The target is the regulatory protein RecX from a Dehalococcoidia bacterium, possibly one domain of it. Its site is a mostly helical surface with adjoining loops, which the 86-residue minibinder meets through its third and fourth helices.

Target sequence: MNSDDGTKKALARAYRLLAIRNRSEAEMRQSLQRAGFDAGCIDEAVSRLRDQGLINDRNFAEEWTRGRMASRPRGRRLIERELRTKGVSAEDATAATSDVDDDEVARTLAIRRAQALRDVDRQTFIRRLSNYLLARGFSRETVVRAMGHALSMRDDS

Starting binder: MTIEELRKELERLIPPDFPPPKEAAKVMVKRIRKFGKKIGGEEAFELVAEILEEARTASPARRRKIRQILEALFKEIEAEEEEEEE

All structures and outcomes here come from computation, not measurement. Each trial makes substitutions in the binder and is compared with the baseline, the best design so far.

Trial 1 changes isoleucine 14 to valine, proline 21 to serine and arginine 62 to glutamine, and predicted affinity is higher. The first two are loop positions without steady target contact. On helix 4, Arg62 reaches target Leu18, Ile20, Arg21, Asn22 and Glu63, whereas Gln62 hydrogen-bonds only to the backbone of target Leu18 and Ala19. A neutral amide may suit this helix end beside a target arginine, although the loop changes could also contribute. All three substitutions enter the baseline.

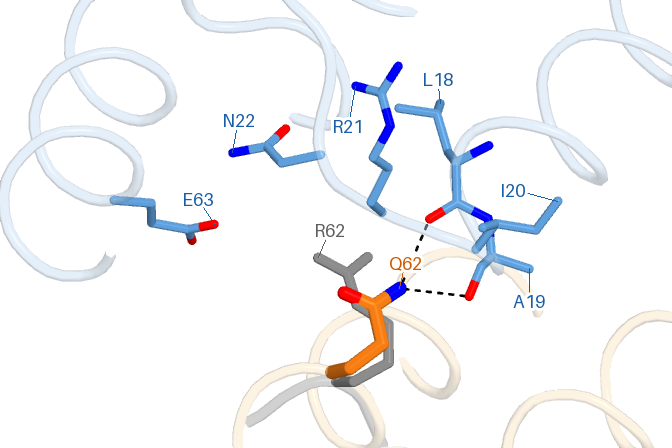
Arginine 62 to glutamine near target Leu18, Ala19 and Arg21, with the old side chain gray, the new one orange and target residues blue. Dashes in these pictures mark polar contacts in a single prediction; the text follows the consensus of the predictions, so the two can differ.

Trial 2, with leucine 47 to isoleucine, glutamate 54 to tyrosine and isoleucine 69 to valine, gives a much poorer predicted binder. On helix 3, Ile47 loses target Ala12 while Tyr54 gains target Ile20. On helix 4, Ile69 packs against target Tyr15, Leu18, Ala19 and Leu54, but the shorter valine misses Leu18 and Ala19, probably leaving this hydrophobic patch underfilled.

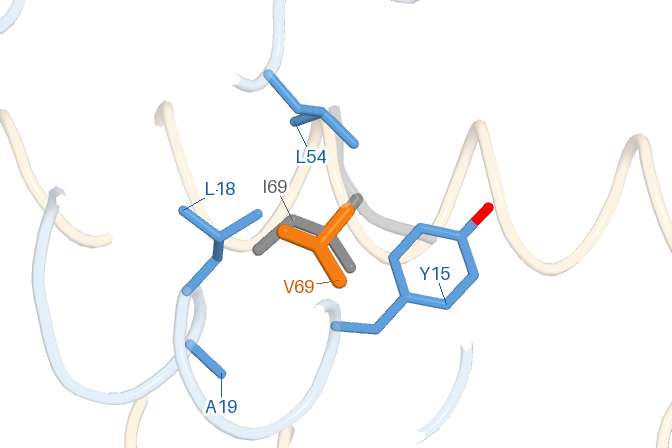
Isoleucine 69 to valine beside target Tyr15, Leu18, Ala19 and Leu54.

Trial 3 combines glutamine 62 to leucine, lysine 65 to valine and isoleucine 69 to valine, and is predicted to destabilize the complex greatly. No reliable pose emerges, so only the old contacts offer clues. The new side chains cannot reproduce the hydrogen bonds of Gln62, or those of Lys65 to target Asn22 and the Leu54 backbone.

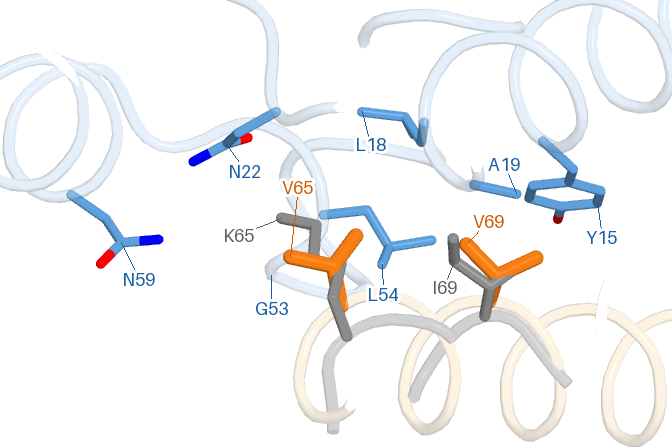
Isoleucine 69 to valine and lysine 65 to valine near target Tyr15, Asn22 and Leu54.

In trial 4, glutamate 50 to valine, glutamine 68 to tyrosine and alanine 72 to lysine lower predicted affinity sharply, leaving the placement uncertain. Valine cannot keep the salt bridge to target Arg16, and tyrosine replaces an amide bonded to the backbone of target Gln52 and Gly53. Lysine may crowd the spot where Ala72 meets target Tyr15 and Gln52.

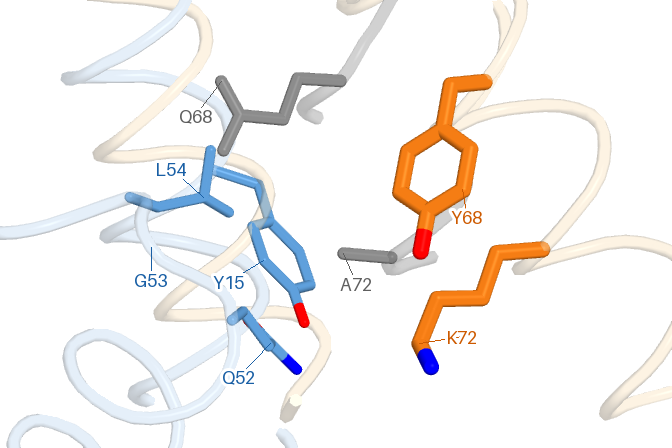
Alanine 72 to lysine and glutamine 68 to tyrosine, overlaid on the baseline pose near target Tyr15 and Gln52.

Trial 5 introduces glutamate 50 to glutamine, glutamine 62 to arginine, lysine 65 to asparagine and glutamate 80 to arginine, and the variant is predicted to bind more weakly. Arg62 regains its salt bridge to target Glu63, but Gln50 only grazes target Arg16 and Asn65 loses the lysine's hydrogen bonds. Arg80 puts positive charge beside target Lys8, likely turning attraction into repulsion.

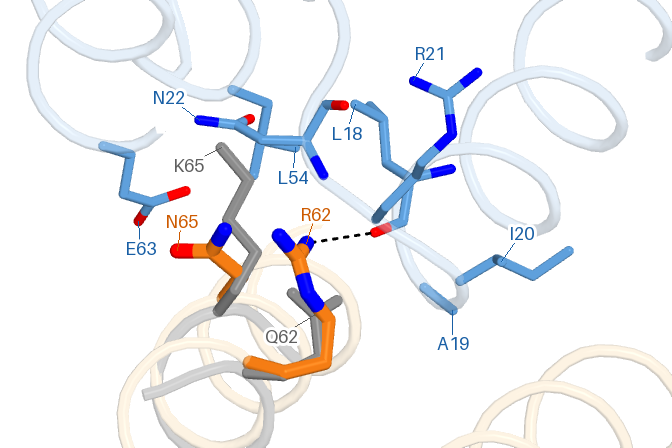
Glutamine 62 to arginine and lysine 65 to asparagine near target Leu18, Asn22 and Glu63.

Trial 6 makes glutamate 54 to tyrosine, isoleucine 69 to leucine, leucine 73 to tyrosine and glutamate 76 to asparagine, a set predicted to be strongly deleterious. The binder has no dependable placement. The last three positions all rest against target Tyr15 in the baseline, so reshaping them together may spoil the fit around its ring.

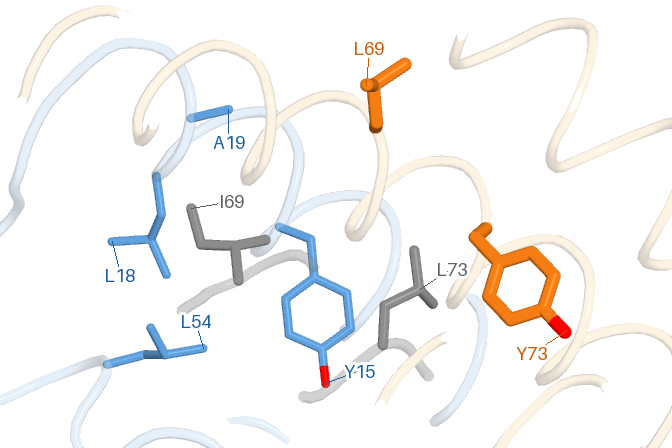
Isoleucine 69 to leucine and leucine 73 to tyrosine, overlaid on the baseline pose near target Tyr15 and Leu18.

With leucine 47 to serine, glutamate 50 to tryptophan, lysine 65 to asparagine and glutamate 80 to arginine, trial 7 has far lower predicted affinity. Ser47 gains a hydrogen bond to the target Ala12 backbone and Trp50 lies against target Arg16, but the salt bridges to target Arg16 and Lys8 disappear. The binder shifts, Asn65 rests on target Ala19, and Gln62 loses its backbone hydrogen bonds.

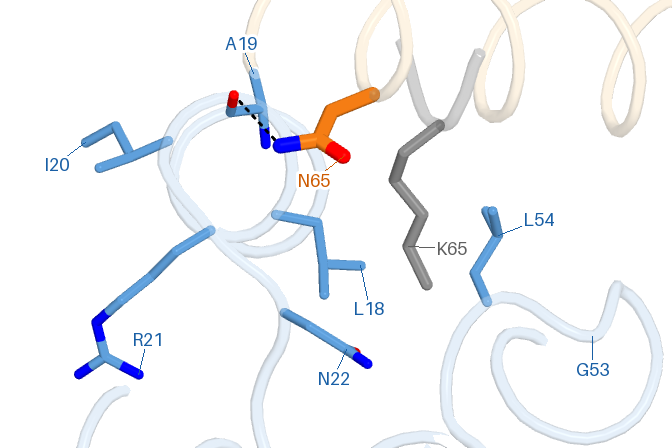
Lysine 65 to asparagine near target Ala19, Asn22 and Leu54.

Trial 8 changes isoleucine 51 to tyrosine, isoleucine 69 to glutamine and leucine 73 to glutamate, and is predicted to bind far more weakly, with no convincing pose. All three original side chains pack against target Tyr15, and both isoleucines also cover target Ala19. Burying polar or charged groups there probably costs hydration without adequate return.

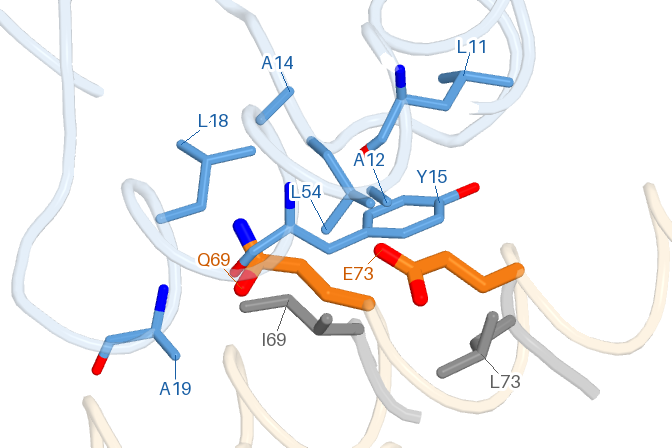
Isoleucine 69 to glutamine and leucine 73 to glutamate, overlaid on the baseline pose near target Tyr15 and Ala19.

Trial 9 carries isoleucine 51 to aspartate, glutamine 62 to asparagine, lysine 65 to isoleucine and isoleucine 69 to valine, and predicted affinity falls steeply. Its binding mode is unresolved. Aspartate would place charge on a nonpolar contact, asparagine may not reach the target backbone, and Ile65 cannot form the lysine's hydrogen bonds.

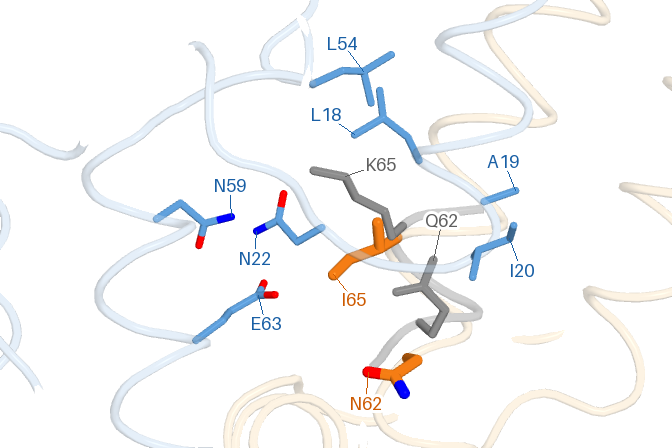
Lysine 65 to isoleucine and glutamine 62 to asparagine, overlaid on the baseline pose near target Leu18, Ala19 and Asn22.

In trial 10, leucine 47 to serine, isoleucine 66 to asparagine and alanine 72 to isoleucine yield a poorer predicted binder. Ser47 trades packing for a hydrogen bond to target Arg16, Asn66 adds one to the target Ala19 backbone, and Ile72 reaches target Leu54. Lys65 loses its bond to that leucine's backbone, but the contacts do not clearly explain the decline.

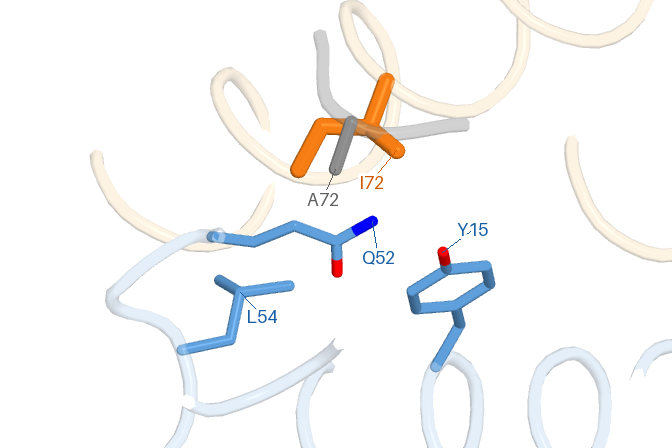
Alanine 72 to isoleucine beside target Tyr15, Gln52 and Leu54.

Trial 11 brings phenylalanine 18 to arginine, leucine 47 to alanine, lysine 65 to phenylalanine and glutamate 80 to serine, and is predicted to bind more tightly. Phe65 exchanges hydrogen bonds for packing on target Leu18 and Leu54, plausibly extending the hydrophobic contact beside Ile69. Ala47 keeps target Arg16 but loses Ala12, Ser80 replaces the salt bridge to target Lys8 with a hydrogen bond, and binder Glu43 now touches target Lys9. Binder loop position 18 has no steady contact before or after. No substitution is isolated, and all four join the baseline.

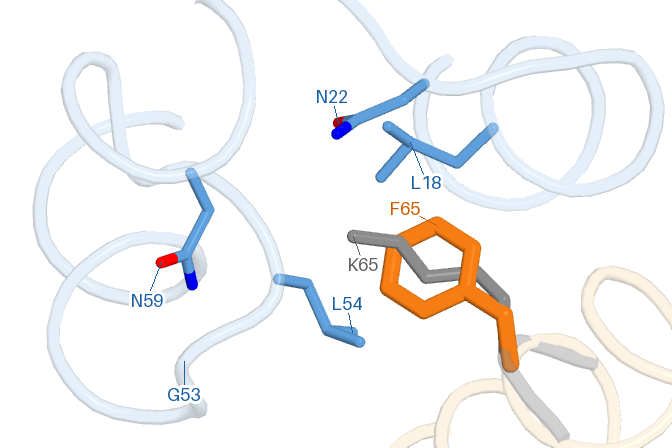
Lysine 65 to phenylalanine near target Leu18, Asn22 and Leu54.

Trial 12, comprising glutamate 43 to methionine, glutamate 54 to aspartate and isoleucine 69 to lysine, is predicted to destabilize the complex severely. No trustworthy pose remains. The contacts of Glu43 with target Lys9 and of Glu54 with target Ala19 and Ile20 may suffer, but a charge in the hydrophobic center is the likelier cause.

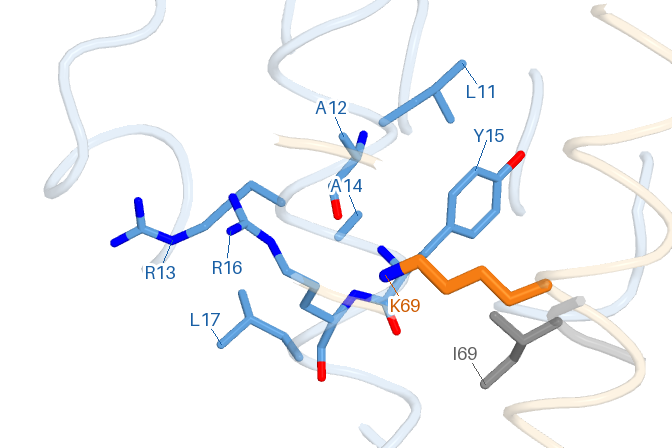
Isoleucine 69 to lysine, overlaid on the baseline pose near target Ala12, Tyr15 and Arg16.

Trial 13 changes glutamate 54 to aspartate, phenylalanine 65 to isoleucine and glutamate 76 to glutamine, and predicted affinity is much lower. Asp54 trades its packing for a salt bridge to target Arg16, while Ile65 scarcely reaches the target leucines. Gln76 loses the glutamate's salt bridge to target Arg48 and hydrogen bond to Gln52. The new ion pair apparently cannot offset these losses.

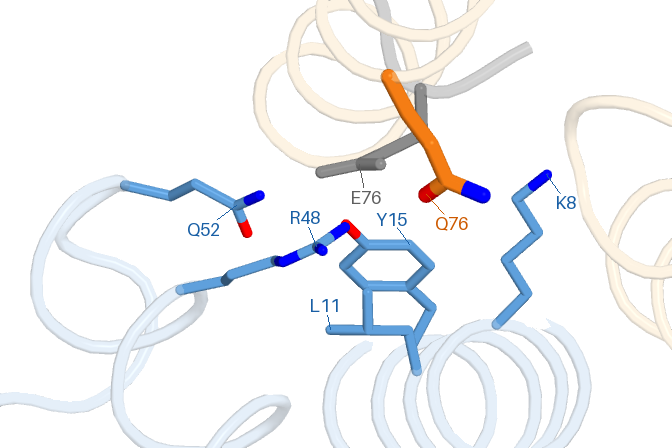
Glutamate 76 to glutamine near target Tyr15, Arg48 and Gln52.

In trial 14, alanine 47 to tyrosine, isoleucine 51 to phenylalanine, glutamate 54 to valine and glutamine 62 to leucine are together predicted to be highly deleterious. The pose is undetermined. Two aromatic rings may overfill the space against target Tyr15, Arg16 and Ala19, and leucine again removes the hydrogen-bonding amide at position 62.

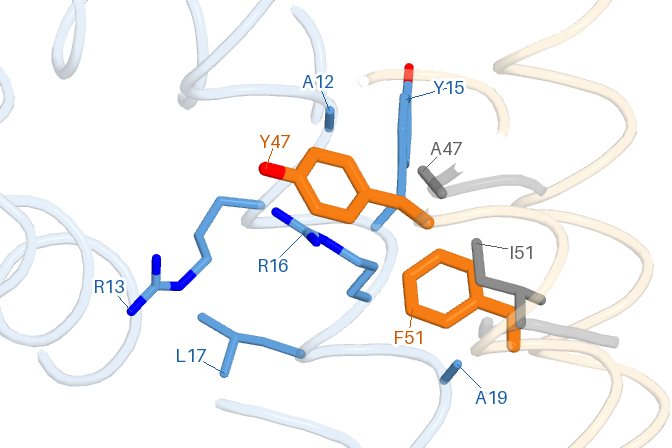
Isoleucine 51 to phenylalanine and alanine 47 to tyrosine, overlaid on the baseline pose near target Tyr15, Arg16 and Ala19.

Trial 15 combines isoleucine 51 to tyrosine, alanine 72 to valine, leucine 73 to phenylalanine and glutamate 76 to alanine, giving a far poorer predicted binder with no settled placement. Three residues touching target Tyr15 grow and may crowd it, while alanine cannot pair with target Arg48 or Gln52.

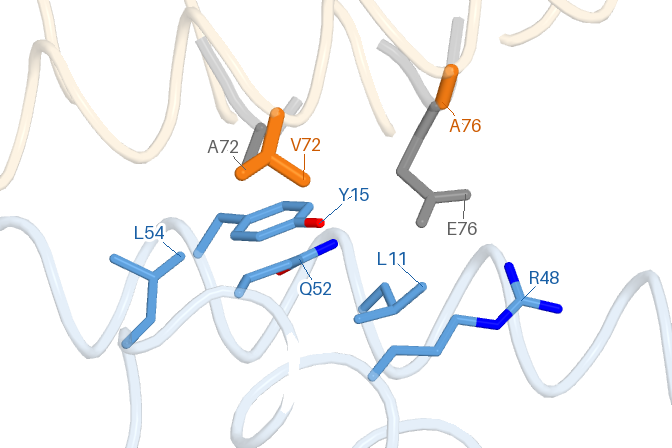
Glutamate 76 to alanine and alanine 72 to valine, overlaid on the baseline pose near target Tyr15, Arg48 and Gln52.

With isoleucine 51 to valine, isoleucine 69 to tryptophan, leucine 73 to isoleucine and serine 80 to glutamate, trial 16 is predicted to bind much more weakly and lacks a credible pose. Glutamate 80 pairs with target Lys8 in earlier baselines, so suspicion falls on the residues around target Tyr15, where hydrophobicity without matching shape seems insufficient.

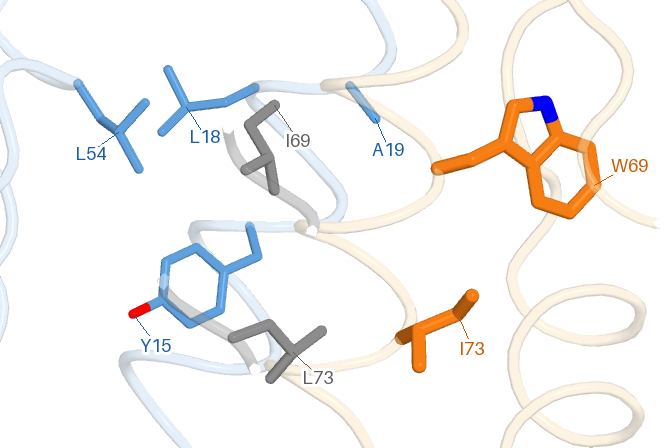
Isoleucine 69 to tryptophan and leucine 73 to isoleucine, overlaid on the baseline pose near target Tyr15 and Leu18.

Trial 17 makes lysine 8 to arginine, phenylalanine 65 to alanine, isoleucine 69 to valine and glutamate 85 to alanine, and predicted affinity drops markedly, leaving the pose in doubt. Binder positions 8 and 85 have no steady target contact in the baseline. Shrinking the other two probably uncovers target Leu18 and Leu54.

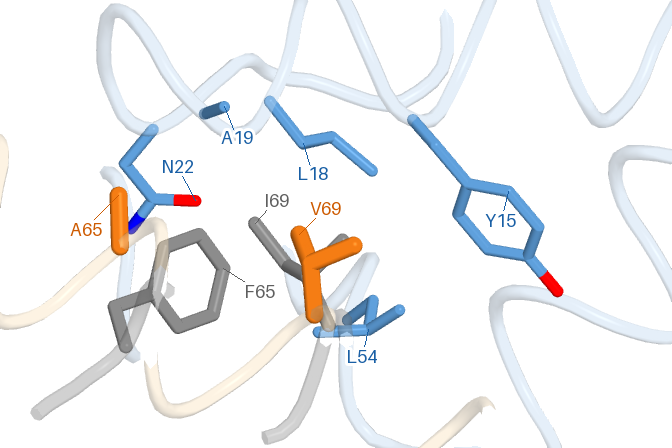
Isoleucine 69 to valine and phenylalanine 65 to alanine near target Tyr15, Leu18 and Leu54.

The best design is that of trial 11, which also retains the substitutions of trial 1. It has a confidently modelled interface and is a far better predicted binder than the start.

Final binder: MTIEELRKELERLVPPDRPPSKEAAKVMVKRIRKFGKKIGGEEAFEAVAEILEEARTASPAQRRFIRQILEALFKEIEASEEEEEE

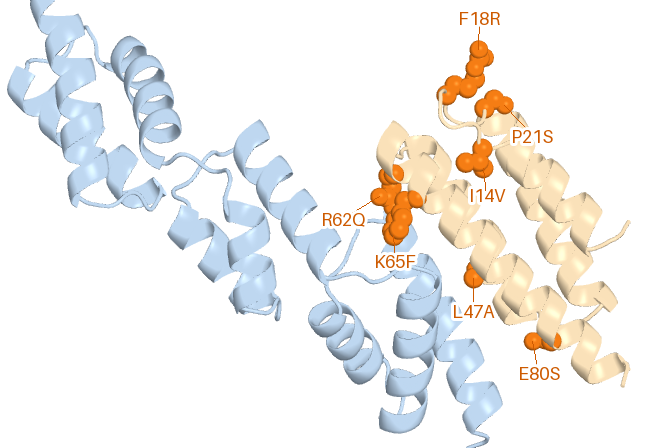
The final complex, with the target pale blue, the binder pale orange and side chains that differ from the start as orange spheres.

For this target, the predictions favor a closely fitted nonpolar center over its Tyr15, Leu18, Ala19 and Leu54, supplied by binder Ile51, Ile66, Ile69, Ala72 and Leu73, with an aromatic ring at 65. Every variant that replaces Ile51, Ile69 or Leu73 fares far worse, although always alongside other substitutions. Around this center they favor Gln62 for the target backbone at Leu18 and Ala19, Glu50 for target Arg16, Glu76 for target Arg48 and Gln52, and Glu54 against target Ala19 and Ile20. Alanine suffices at binder position 47, and serine or glutamate can engage target Lys8 from position 80. They disfavor polar or charged groups in the center, changes to its size or branching, loss of the acidic partners of the target arginines, and positive charge facing target Lys8.